The target is a sorbitol dehydrogenase from Chloroflexota, and the sequence used here may be only one domain of it. Enzymes with this name interconvert sorbitol and fructose. The binder is a minibinder of 63 residues.

Target sequence: MDILVNNAGVIVVSPIEDVTPEDWDLIFDVNAKGLFFLSQIACVPMRKQSSGKIINMASGAGRTGDAYAAAYSASKATVMSITRCFAMAMGAYNVNVNGIAPGIVRTPFWDKLDDEFAQIFGNDPGDRWNEIAENVVLGRPGVAEDVVPMAIFLAGSGSDYITGQTYNVEGGIVMS

Starting binder sequence: MTLEEIEEYMDGLAEVTEEDKEEAREELEEIHEEYDSPYLEIETAAVRDEDGDYQIILYVSAK

This is the structural model for those sequences.
């Protein structure tokens, strides 16, 4: 086991007052608990071989918060803390543990969700993406091809002196 | 991002043998014996990095 990519994520969009314990548990079970225990399992062979790379997918929402994704945002902040903890524990074994915090990334899933929100809020399809483009310094939402090169860099030898860090890949929405 | 996108970015450097692929499958089976979640999909792949070194990737996503 040389490289672990923890890319699981679930989001539930609601006002804070509508967050249920069930939605909370699902979000944390996937985004934090699963990530923690799969990382724990992967660390066994990584310690034995004294090599490994763990890349944890966080989110810009984990840095800024989001009033309509509070449990998700909290879970992604938790991922950043877990990243630091594993980096500290695994440094003696020459294992790097880092994260990526993407911004708004356009995917087929989000295109479908955008259509559903347009129906709920009465706006036109695509309005959300136009608004995103106006607020992103680089003038567009992200795509998967924007994130993959950072994951590859963190998985390779070029990152050997980098550990415990979470890197923003978001086109200038979040500056931390 | 998907495991396929990661594999494609690592591209034609990835000349893996059937033995390499079988080792990746065996590691996946061991992980499923230790951790099973109804919400998570776990995949493995064998790749070669830019230096030609063999690497096993464990990739975790939501179902």
């Amino acid at each position: 086991m040389d490289i672990l990519v923890n890319n699981a994520g679930v989001i539930v969009v609601s006002p804070i007052e509508d967050v249920t314990p069930e939605d909370w548990d699902l979000i944390f079970d996937v985004n934090a608990k699963g990530l923690f225990f799969l990382s724990q399992i992967a660390c066994v062979p990584m310690r034995k071989q004294s090599s490994g790379k763990i890349i944890n997918m966080a989110s810009g929402a984990g840095r800024t918060g989001d009033a309509y994704a509070a449990a998700y945002s909290a879970s992604k902040a938790t991922v950043m803390s877990i990243t630091r903890c594993f980096a500290m524990a695994m440094g003696a074994y020459n294992v790097n543990v880092n994260g990526i915090a993407p911004g708004i990334v356009r995917t087929p899933f989000w295109d479908k969700l955008d259509d559903e929100f347009a129906q709920i809020f009465g706006n036109d399809p695509g309005d959300r993406w136009n608004e995103i483009a106006e607020n992103v310094v680089l003038g567009r939402p992200g795509v998967a091809e924007d994130v993959v090169p950072m994951a590859i860099f963190l998985a390779g030898s070029g990152s050997d002196y980098i550990t415990g860090q979470t890197y923003n890949v978001e086109g200038g929405i979040v500056m931390s | 991002m998907t495991l396929e996108e990661i594999e494609e970015y690592m591209d034609g450097l990835a000349e893996v043998t059937e033995e390499d692929k079988e080792e990746a499958r065996e590691e996946l089976e061991e992980i499923h014996e230790e951790y099973d979640s109804p919400y998570l999909e776990i995949e493995t792949a064998a790749v070669r990095d830019e230096d030609g070194d063999y690497q096993i990737i464990l990739y975790v996503s939501a179902k």

No experiment stands behind what follows: the poses are computed, and each verdict of better or poorer rests on how a structure prediction model rates the interface.

The starting binder has two helices followed by two strands. Its second strand runs along the target strand that holds I3, L4 and V5. Binder residues I56, L58 and V60 make backbone hydrogen bonds there, reaching from the target's D2 to its A8, and the side chain of Y59 packs on V5 and N7 and hydrogen-bonds to N7. Helix 1 of the binder lies near the target helix that carries V148 and I152, touching it with I6, Y9 and M10. The binder's own M1 reaches M57, V148 and A151. In helix 2, the side chain of E27 hydrogen-bonds to the backbone of the target's M1, while E34 rests on I41. Y35 and Y39, in the loop after helix 2, and L40 and I42, in strand 1, cover a second target helix through L26, V30, F37, L38 and I41. Much of this surface is nonpolar, with a few charged residues, such as D2 and E145, at the site.

Each question below changes one or two binder residues in the parent, which is the best design so far. The starting binder is the first parent.

What happens when two glutamates, one in each helix, become nonpolar in the swaps E5M and E34L?

Prediction: the variant is a better predicted binder than the parent. E5 only grazes the target's A144 and V148, whereas M5 packs against both and against E145. L34 rests on I41, as E34 did. The binder's M1 loses a backbone hydrogen bond to N7 along the way. A likely reason for the gain is that uncharged side chains suit nonpolar neighbors such as V148 and I41 better than glutamate does, but the swaps came together, so neither can be credited alone. Both are carried forward.

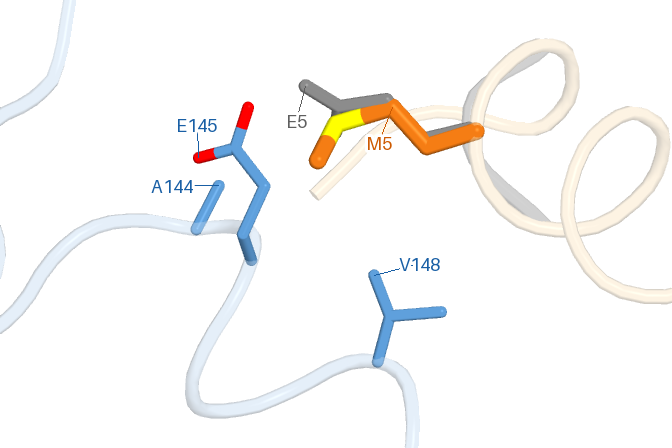
Close-up of E5M with the old side chain in gray, the new one in orange and the target's A144, E145 and V148 in blue. Each close-up shows one of several predicted models, with close polar atoms joined by dashes; the text goes by what most predictions agree on, which may be fewer bonds.

The new parent has M10 in helix 1. What does the single swap M10F do?

Prediction: with F10, the design is again a better predicted binder. The contact is the same in name before and after, since both M10 and F10 pack on the target's I152. Elsewhere, E27 no longer packs on the target's M1, and Q55 no longer packs on I3. The gain probably comes from the aromatic ring, which offers I152 a broad nonpolar face. As M10F is the only change, the effect belongs to it. F10 joins the parent.

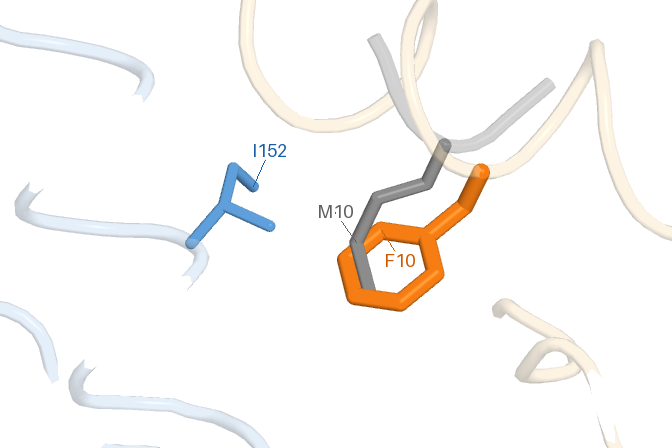
Close-up of M10F with the target's I152.

M1 sits in the loop that opens the binder, and E27 is in helix 2. How does the parent respond to M1T together with E27L?

Prediction: this is a far poorer predicted binder. M1 packs on the target's M57, V148 and A151, and T1 keeps no steady contact with the target at all. L27 still packs on the target's M1, but it cannot make the side-chain hydrogen bond that E27 gives to that residue's backbone. Threonine is smaller and more polar than methionine, which may be why it fails to hold the nonpolar contacts. How much of the loss belongs to each swap is unknown. The parent keeps M1 and E27.

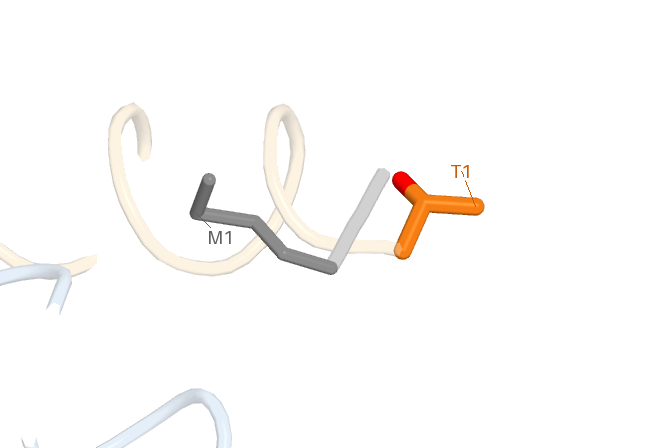
Close-up of M1T, with the old binder laid onto the new pose and no target residue close enough to be drawn.

Suppose M5 goes back to glutamate while a leucine in strand 2 is trimmed, giving M5E and L58V. Is the result better or poorer?

Prediction: neither, as the variant is about as good a predicted binder as the parent. E5 returns to grazing A144 and V148 and loses the packing on E145. V58 keeps everything L58 has: packing on the target's M1 and L4, and backbone hydrogen bonds with I3 and V5. E27 now packs on the target's M1 instead of hydrogen-bonding to its backbone. Valine is smaller than leucine but just as nonpolar, which may be why position 58 takes it. Two small effects could also be canceling, so the pair does not settle what M5 is worth. The parent stays as it was.

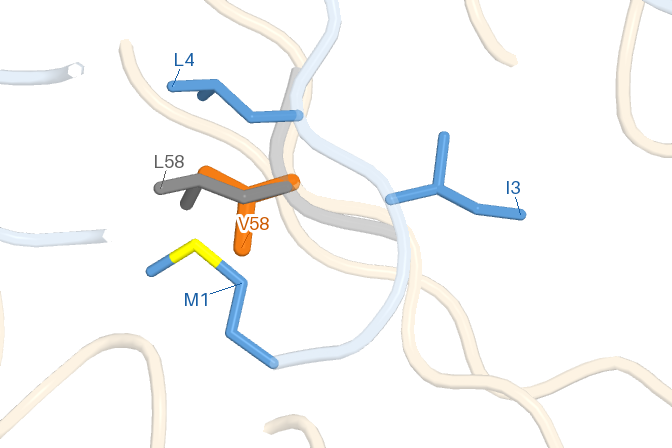
Close-up of L58V with the target's M1, I3 and L4.

What if a helix 1 isoleucine becomes acidic and a loop tyrosine becomes leucine, as in I6D and Y35L?

Prediction: the pair makes a far poorer predicted binder. In the parent, I6 packs on I152 and Y35 packs on F37, L38 and I41. In the variant, neither D6 nor L35 is placed with any confidence, so there are no new contacts to read. A charged aspartate is a poor match for nonpolar I152, which may account for part of the fall. Y35L also removes an aromatic ring, and its share cannot be separated. Both swaps are dropped.

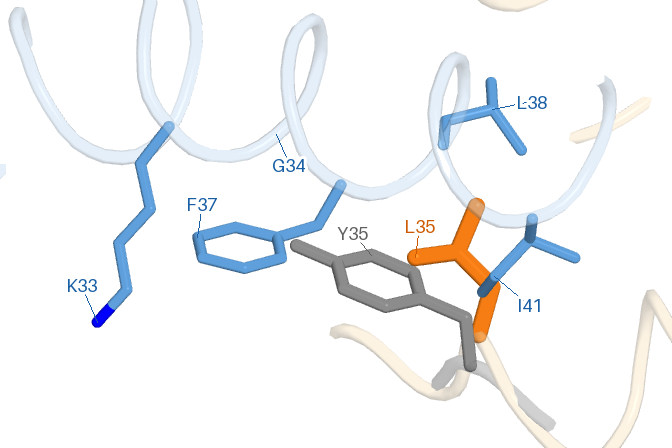
Close-up of Y35L with the target's K33, G34, F37, L38 and I41.

Two lysines go into the strands next, L40K in strand 1 and S61K in strand 2. Does the added charge help?

Prediction: no, this is a far poorer predicted binder. The contacts alone would not suggest so large a drop. L40 packs on V30 and G34; K40 packs on both and on A8, and its side chain hydrogen-bonds to the backbone of V30. K61 only grazes N7 and A8, exactly as S61 does. The one listed loss is Y35's packing on F37. A possible reason is the cost of placing a charge beside nonpolar V30, though the two lysines were never tried apart. L40 and S61 remain in the parent.

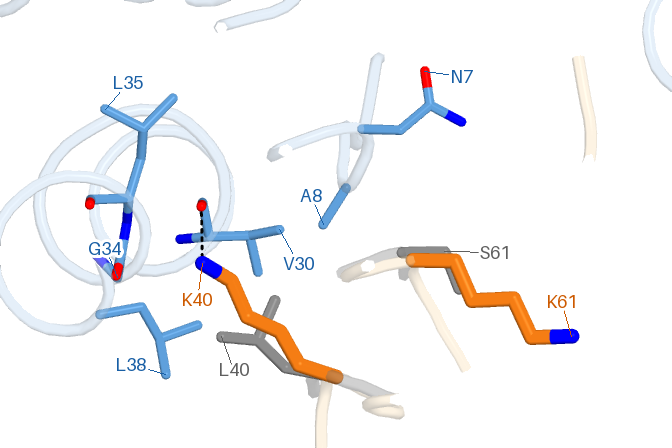
Close-up of L40K and S61K with the target's N7, A8, V30, G34, L35 and L38.

I31 is in helix 2 and Q55 is in strand 2. What follows from I31V plus Q55K?

Prediction: the variant is a better predicted binder. V31 gives up I31's packing on the target's M1 and only brushes M1, L38 and I41. K55 packs on D2, as Q55 did, and E27 regains packing on the target's M1. The likeliest help is from charge, since a positive lysine suits negatively charged D2 better than a neutral glutamine does. That remains an inference, because the two swaps were not separated. V31 and K55 enter the parent.

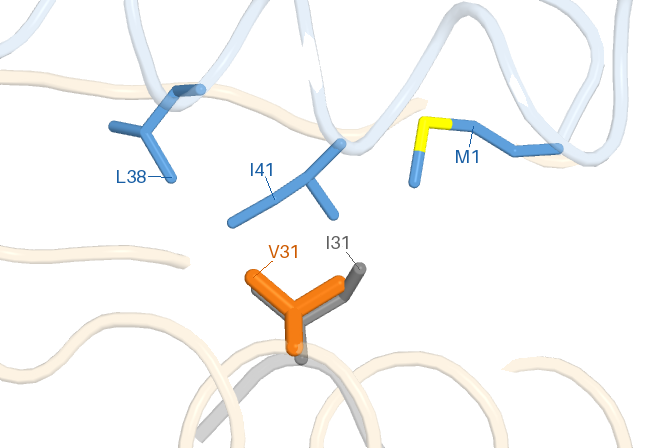
Close-up of I31V with the target's M1, L38 and I41.

How much does the shape of the side chain matter at position 57 in strand 2, when the swap is I57L?

Prediction: very little, and the two designs are about equal as predicted binders. I57 packs on the target's I3, and so does L57. Isoleucine and leucine are equally nonpolar and the same size, which fits the flat result. The parent keeps I57.

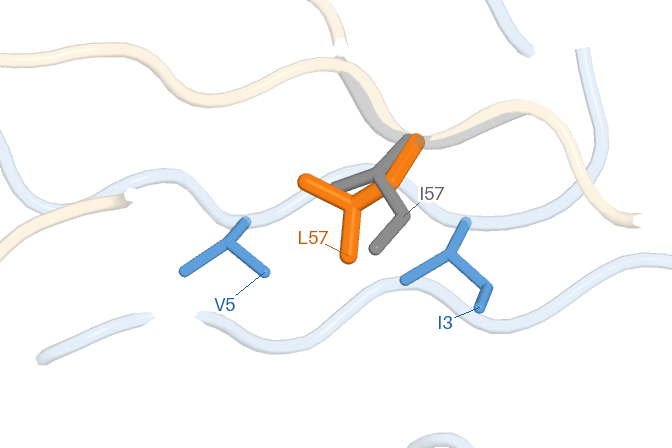
Close-up of I57L with the target's I3 and V5.

Now I57L is joined by Y59F, which removes a hydroxyl group from the neighboring tyrosine. Is that hydroxyl needed?

Prediction: apparently not, since this variant is on a par with the parent as a predicted binder. L57 packs on I3 as before. F59 keeps the packing on V5 and N7 but loses the side-chain hydrogen bond to N7. The binder's M1 gains a backbone hydrogen bond to the same N7, which may offset the loss. The aromatic ring that tyrosine and phenylalanine share seems to be enough here. Neither swap is kept.

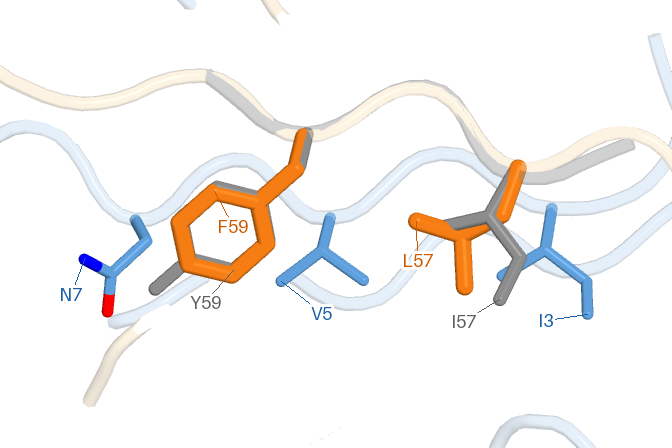
Close-up of Y59F and I57L with the target's I3, V5 and N7.

Can a larger aromatic do more in helix 1? The variant carries Y9W, again with I57L.

Prediction: it is a poorer predicted binder. On contacts alone one might guess the opposite, because Y9 packs only on I152 in the parent while W9 packs on V148, P149 and I152. L57 packs on I3, just as I57 does. Since I57L by itself changes almost nothing, suspicion falls on Y9W. The contacts do not show why, though tryptophan's extra bulk may fit poorly. Y9 stays.

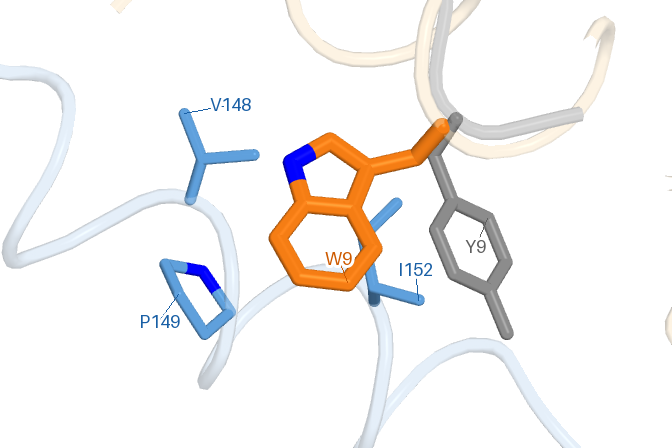
Close-up of Y9W with the target's V148, P149 and I152.

E30 in helix 2 has no steady contact with the target. What does reversing its charge do, in E30K with Y59F?

Prediction: the variant and the parent are about equally good predicted binders. K30 touches the target no more steadily than E30 does. F59 again keeps V5 and N7 without the side-chain hydrogen bond. E27 loses both its hydrogen bond to the backbone of the target's M1 and its packing there, while the binder's M1 gains a backbone hydrogen bond to N7. A residue this far from steady contact would be expected to matter little, whatever its charge. The parent is unchanged.

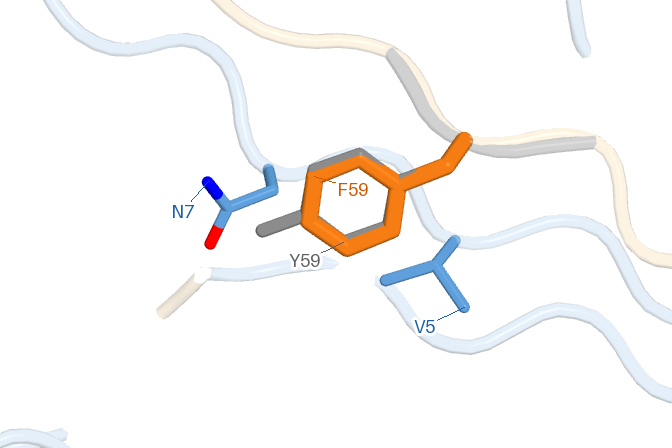
Close-up of Y59F with the target's V5 and N7.

L58 sits in the middle of the strand pairing. What happens if it becomes polar, as L58Q?

Prediction: the result is a poorer predicted binder. Q58 keeps the backbone hydrogen bonds with I3 and V5 and still packs on the target's M1, but it loses L4. Glutamine's polar end is probably a weaker partner for nonpolar L4 than leucine is. This is a single swap, so the loss is its own. L58 is retained.

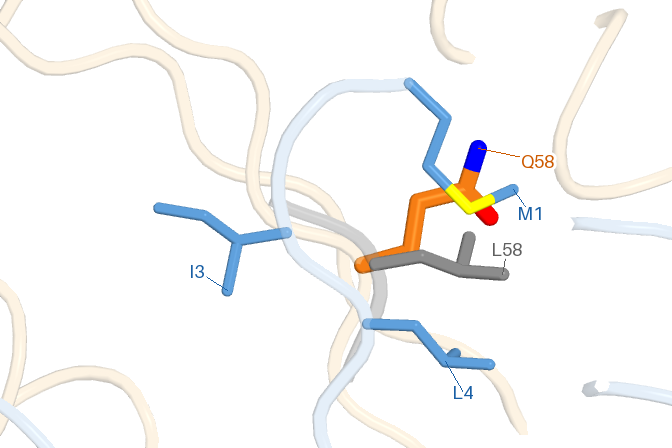
Close-up of L58Q with the target's M1, I3 and L4.

At the same position, what does L58I do?

Prediction: it leaves the design about as good a predicted binder as before. I58 packs on the target's M1 and L4 and keeps the backbone hydrogen bonds with I3 and V5, matching L58 contact for contact. It is also as large and as nonpolar as leucine, which fits the result. L58 stays in the parent.

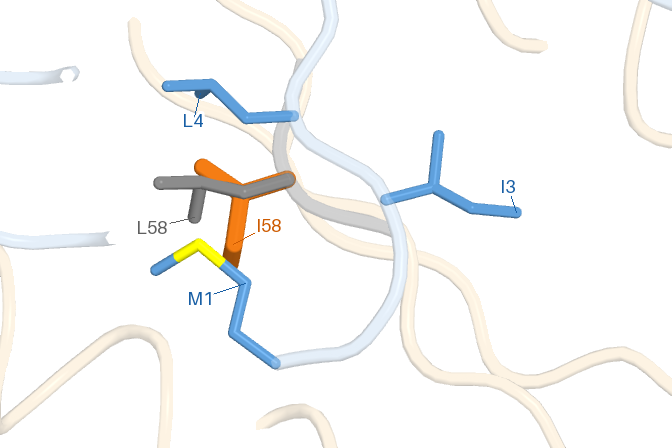
Close-up of L58I with the target's M1, I3 and L4.

V60 lies near the end of strand 2. Can a longer, charged side chain find new partners there, in V60E?

Prediction: it finds them, yet the variant is a poorer predicted binder. Both residues keep the backbone hydrogen bonds with V5, N7 and A8. V60 packs on L38, while E60 packs on N6, A8 and L38, and its side chain hydrogen-bonds to the backbone of A8 and L35. Nearby, L40 gains packing on G34 and L58 on L38, while Y35 loses G34. The added contacts do not explain the loss; the likely cost is a negative charge held against nonpolar L38. V60 stays.

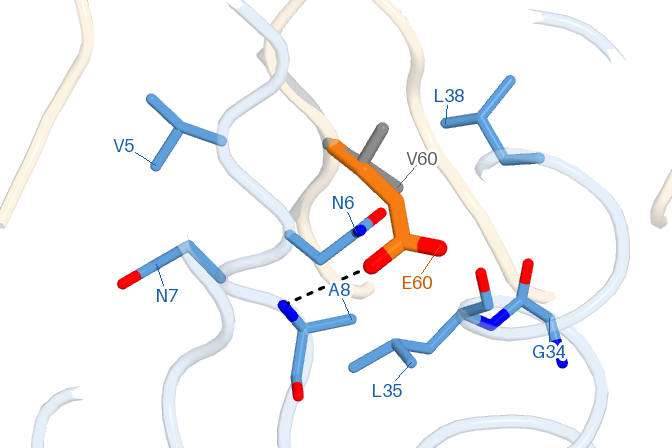
Close-up of V60E with the target's V5, N6, N7, A8, G34, L35 and L38.

I56 starts the backbone pairing with the target strand. Does I56L disturb it?

Prediction: no, and as a predicted binder the variant is level with the parent. L56 keeps the packing on the target's M1 and all the backbone hydrogen bonds to D2 and I3. E27 loses its hydrogen bond to the backbone of the target's M1, and the binder's M1 gains one to N7. Leucine and isoleucine are alike in size and polarity, so little change would be expected. I56 remains.

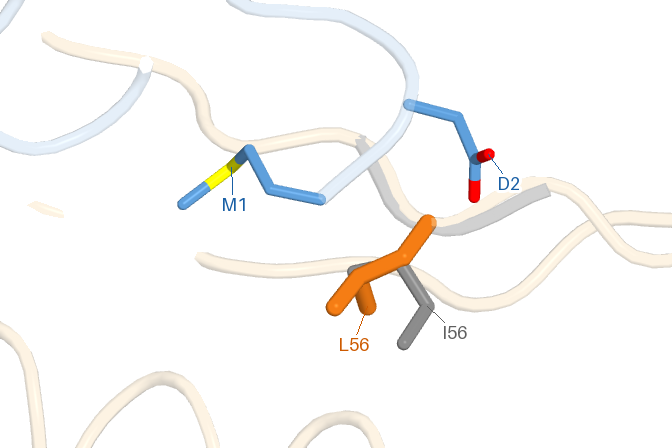
Close-up of I56L with the target's M1 and D2.

What if position 56 is made smaller instead, with I56V alongside Y59F?

Prediction: there is again no real change in the predicted binder. V56 holds the backbone hydrogen bonds to D2 and I3 but no longer packs on the target's M1. F59 keeps V5 and N7 without its side-chain hydrogen bond, and the binder's M1 gains a backbone hydrogen bond to N7. Valine is still nonpolar, and the backbone bonds do not depend on its size, which may be why the swap is tolerated. The parent is left alone.

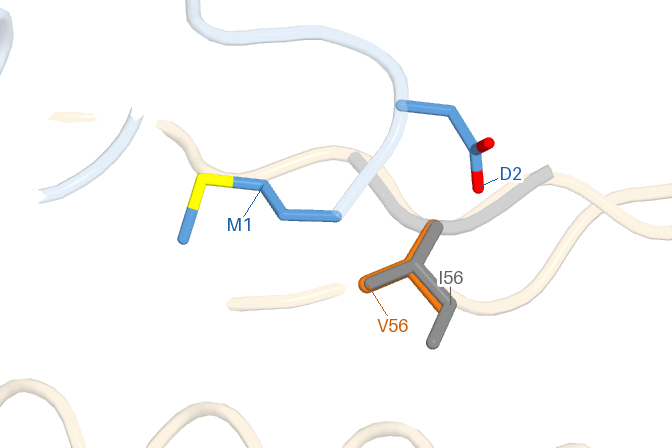
Close-up of I56V with the target's M1 and D2.

Position 40 returns with a large aromatic, L40W, and Y54 in strand 2 becomes positive, Y54R. Which way does the design move?

Prediction: hardly at all, since it is about as good a predicted binder as the parent. L40 only grazes A8, V30, G34 and L38, and W40 swaps that for firm packing on L38. R54 barely reaches D2, as Y54 does. V31 gains packing on I41, and L58 loses L4. Tryptophan is large but mostly nonpolar, so it may suit this surface without adding to it. Neither swap is adopted.

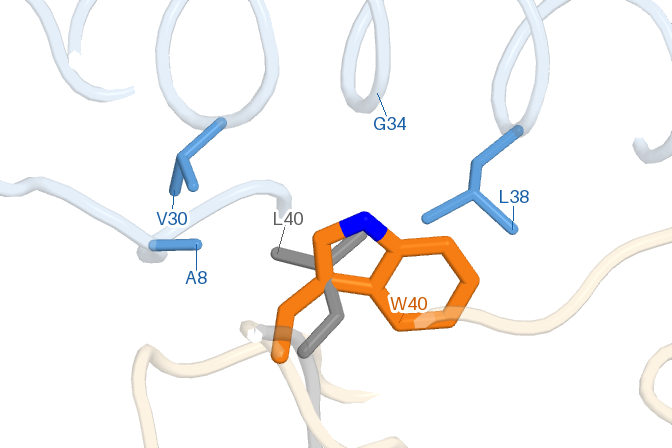
Close-up of L40W with the target's A8, V30, G34 and L38.

The best design overall is therefore the parent that gained I31V and Q55K. It differs from the starting binder by E5M, M10F, I31V, E34L and Q55K, and it is a far better predicted binder, with a confidently modelled interface.

Final binder sequence: MTLEMIEEYFDGLAEVTEEDKEEAREELEEVHELYDSPYLEIETAAVRDEDGDYKIILYVSAK

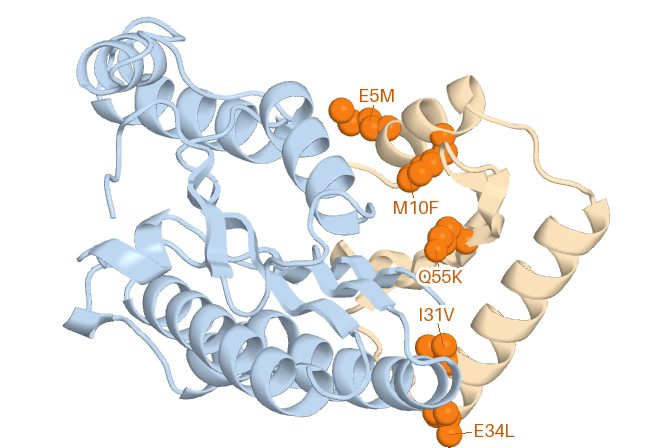
The whole final complex, with the target in pale blue, the binder in pale orange and the side chains that differ from the start as orange spheres.

What, then, does this target want from a binder? The predictions favor a strand paired with the target's D2 to A8 through backbone hydrogen bonds, with nonpolar side chains along it. Position 56 accepts isoleucine, leucine or valine, position 57 isoleucine or leucine, and position 58 leucine, isoleucine or valine, while glutamine at 58 costs predicted binding. Position 59 wants an aromatic ring, and tyrosine's hydroxyl looks dispensable. Position 60 does better with valine than with glutamate.

On helix 1, phenylalanine at position 10 is the clearest single gain, set against I152. Tyrosine looks preferable to tryptophan at position 9. Methionine at position 5 is less certain, since it arrived with E34L and its reversal, paired with L58V, made no real difference. Leucine at 34 and lysine at 55, beside I41 and D2, suit their neighbors but were each tested only with a partner.

The largest predicted losses came from M1T with E27L, I6D with Y35L, and L40K with S61K. It is safest to keep M1, E27, I6 and Y35, and to keep position 40 nonpolar, while remembering that no single residue in those pairs has been shown to be responsible. The main thing to avoid is a charged or polar side chain facing I152, L4, V30 or L38. Extra contacts are no guarantee either: W9, K40 and E60 all touch more of the target, and every variant carrying one of them is a poorer predicted binder.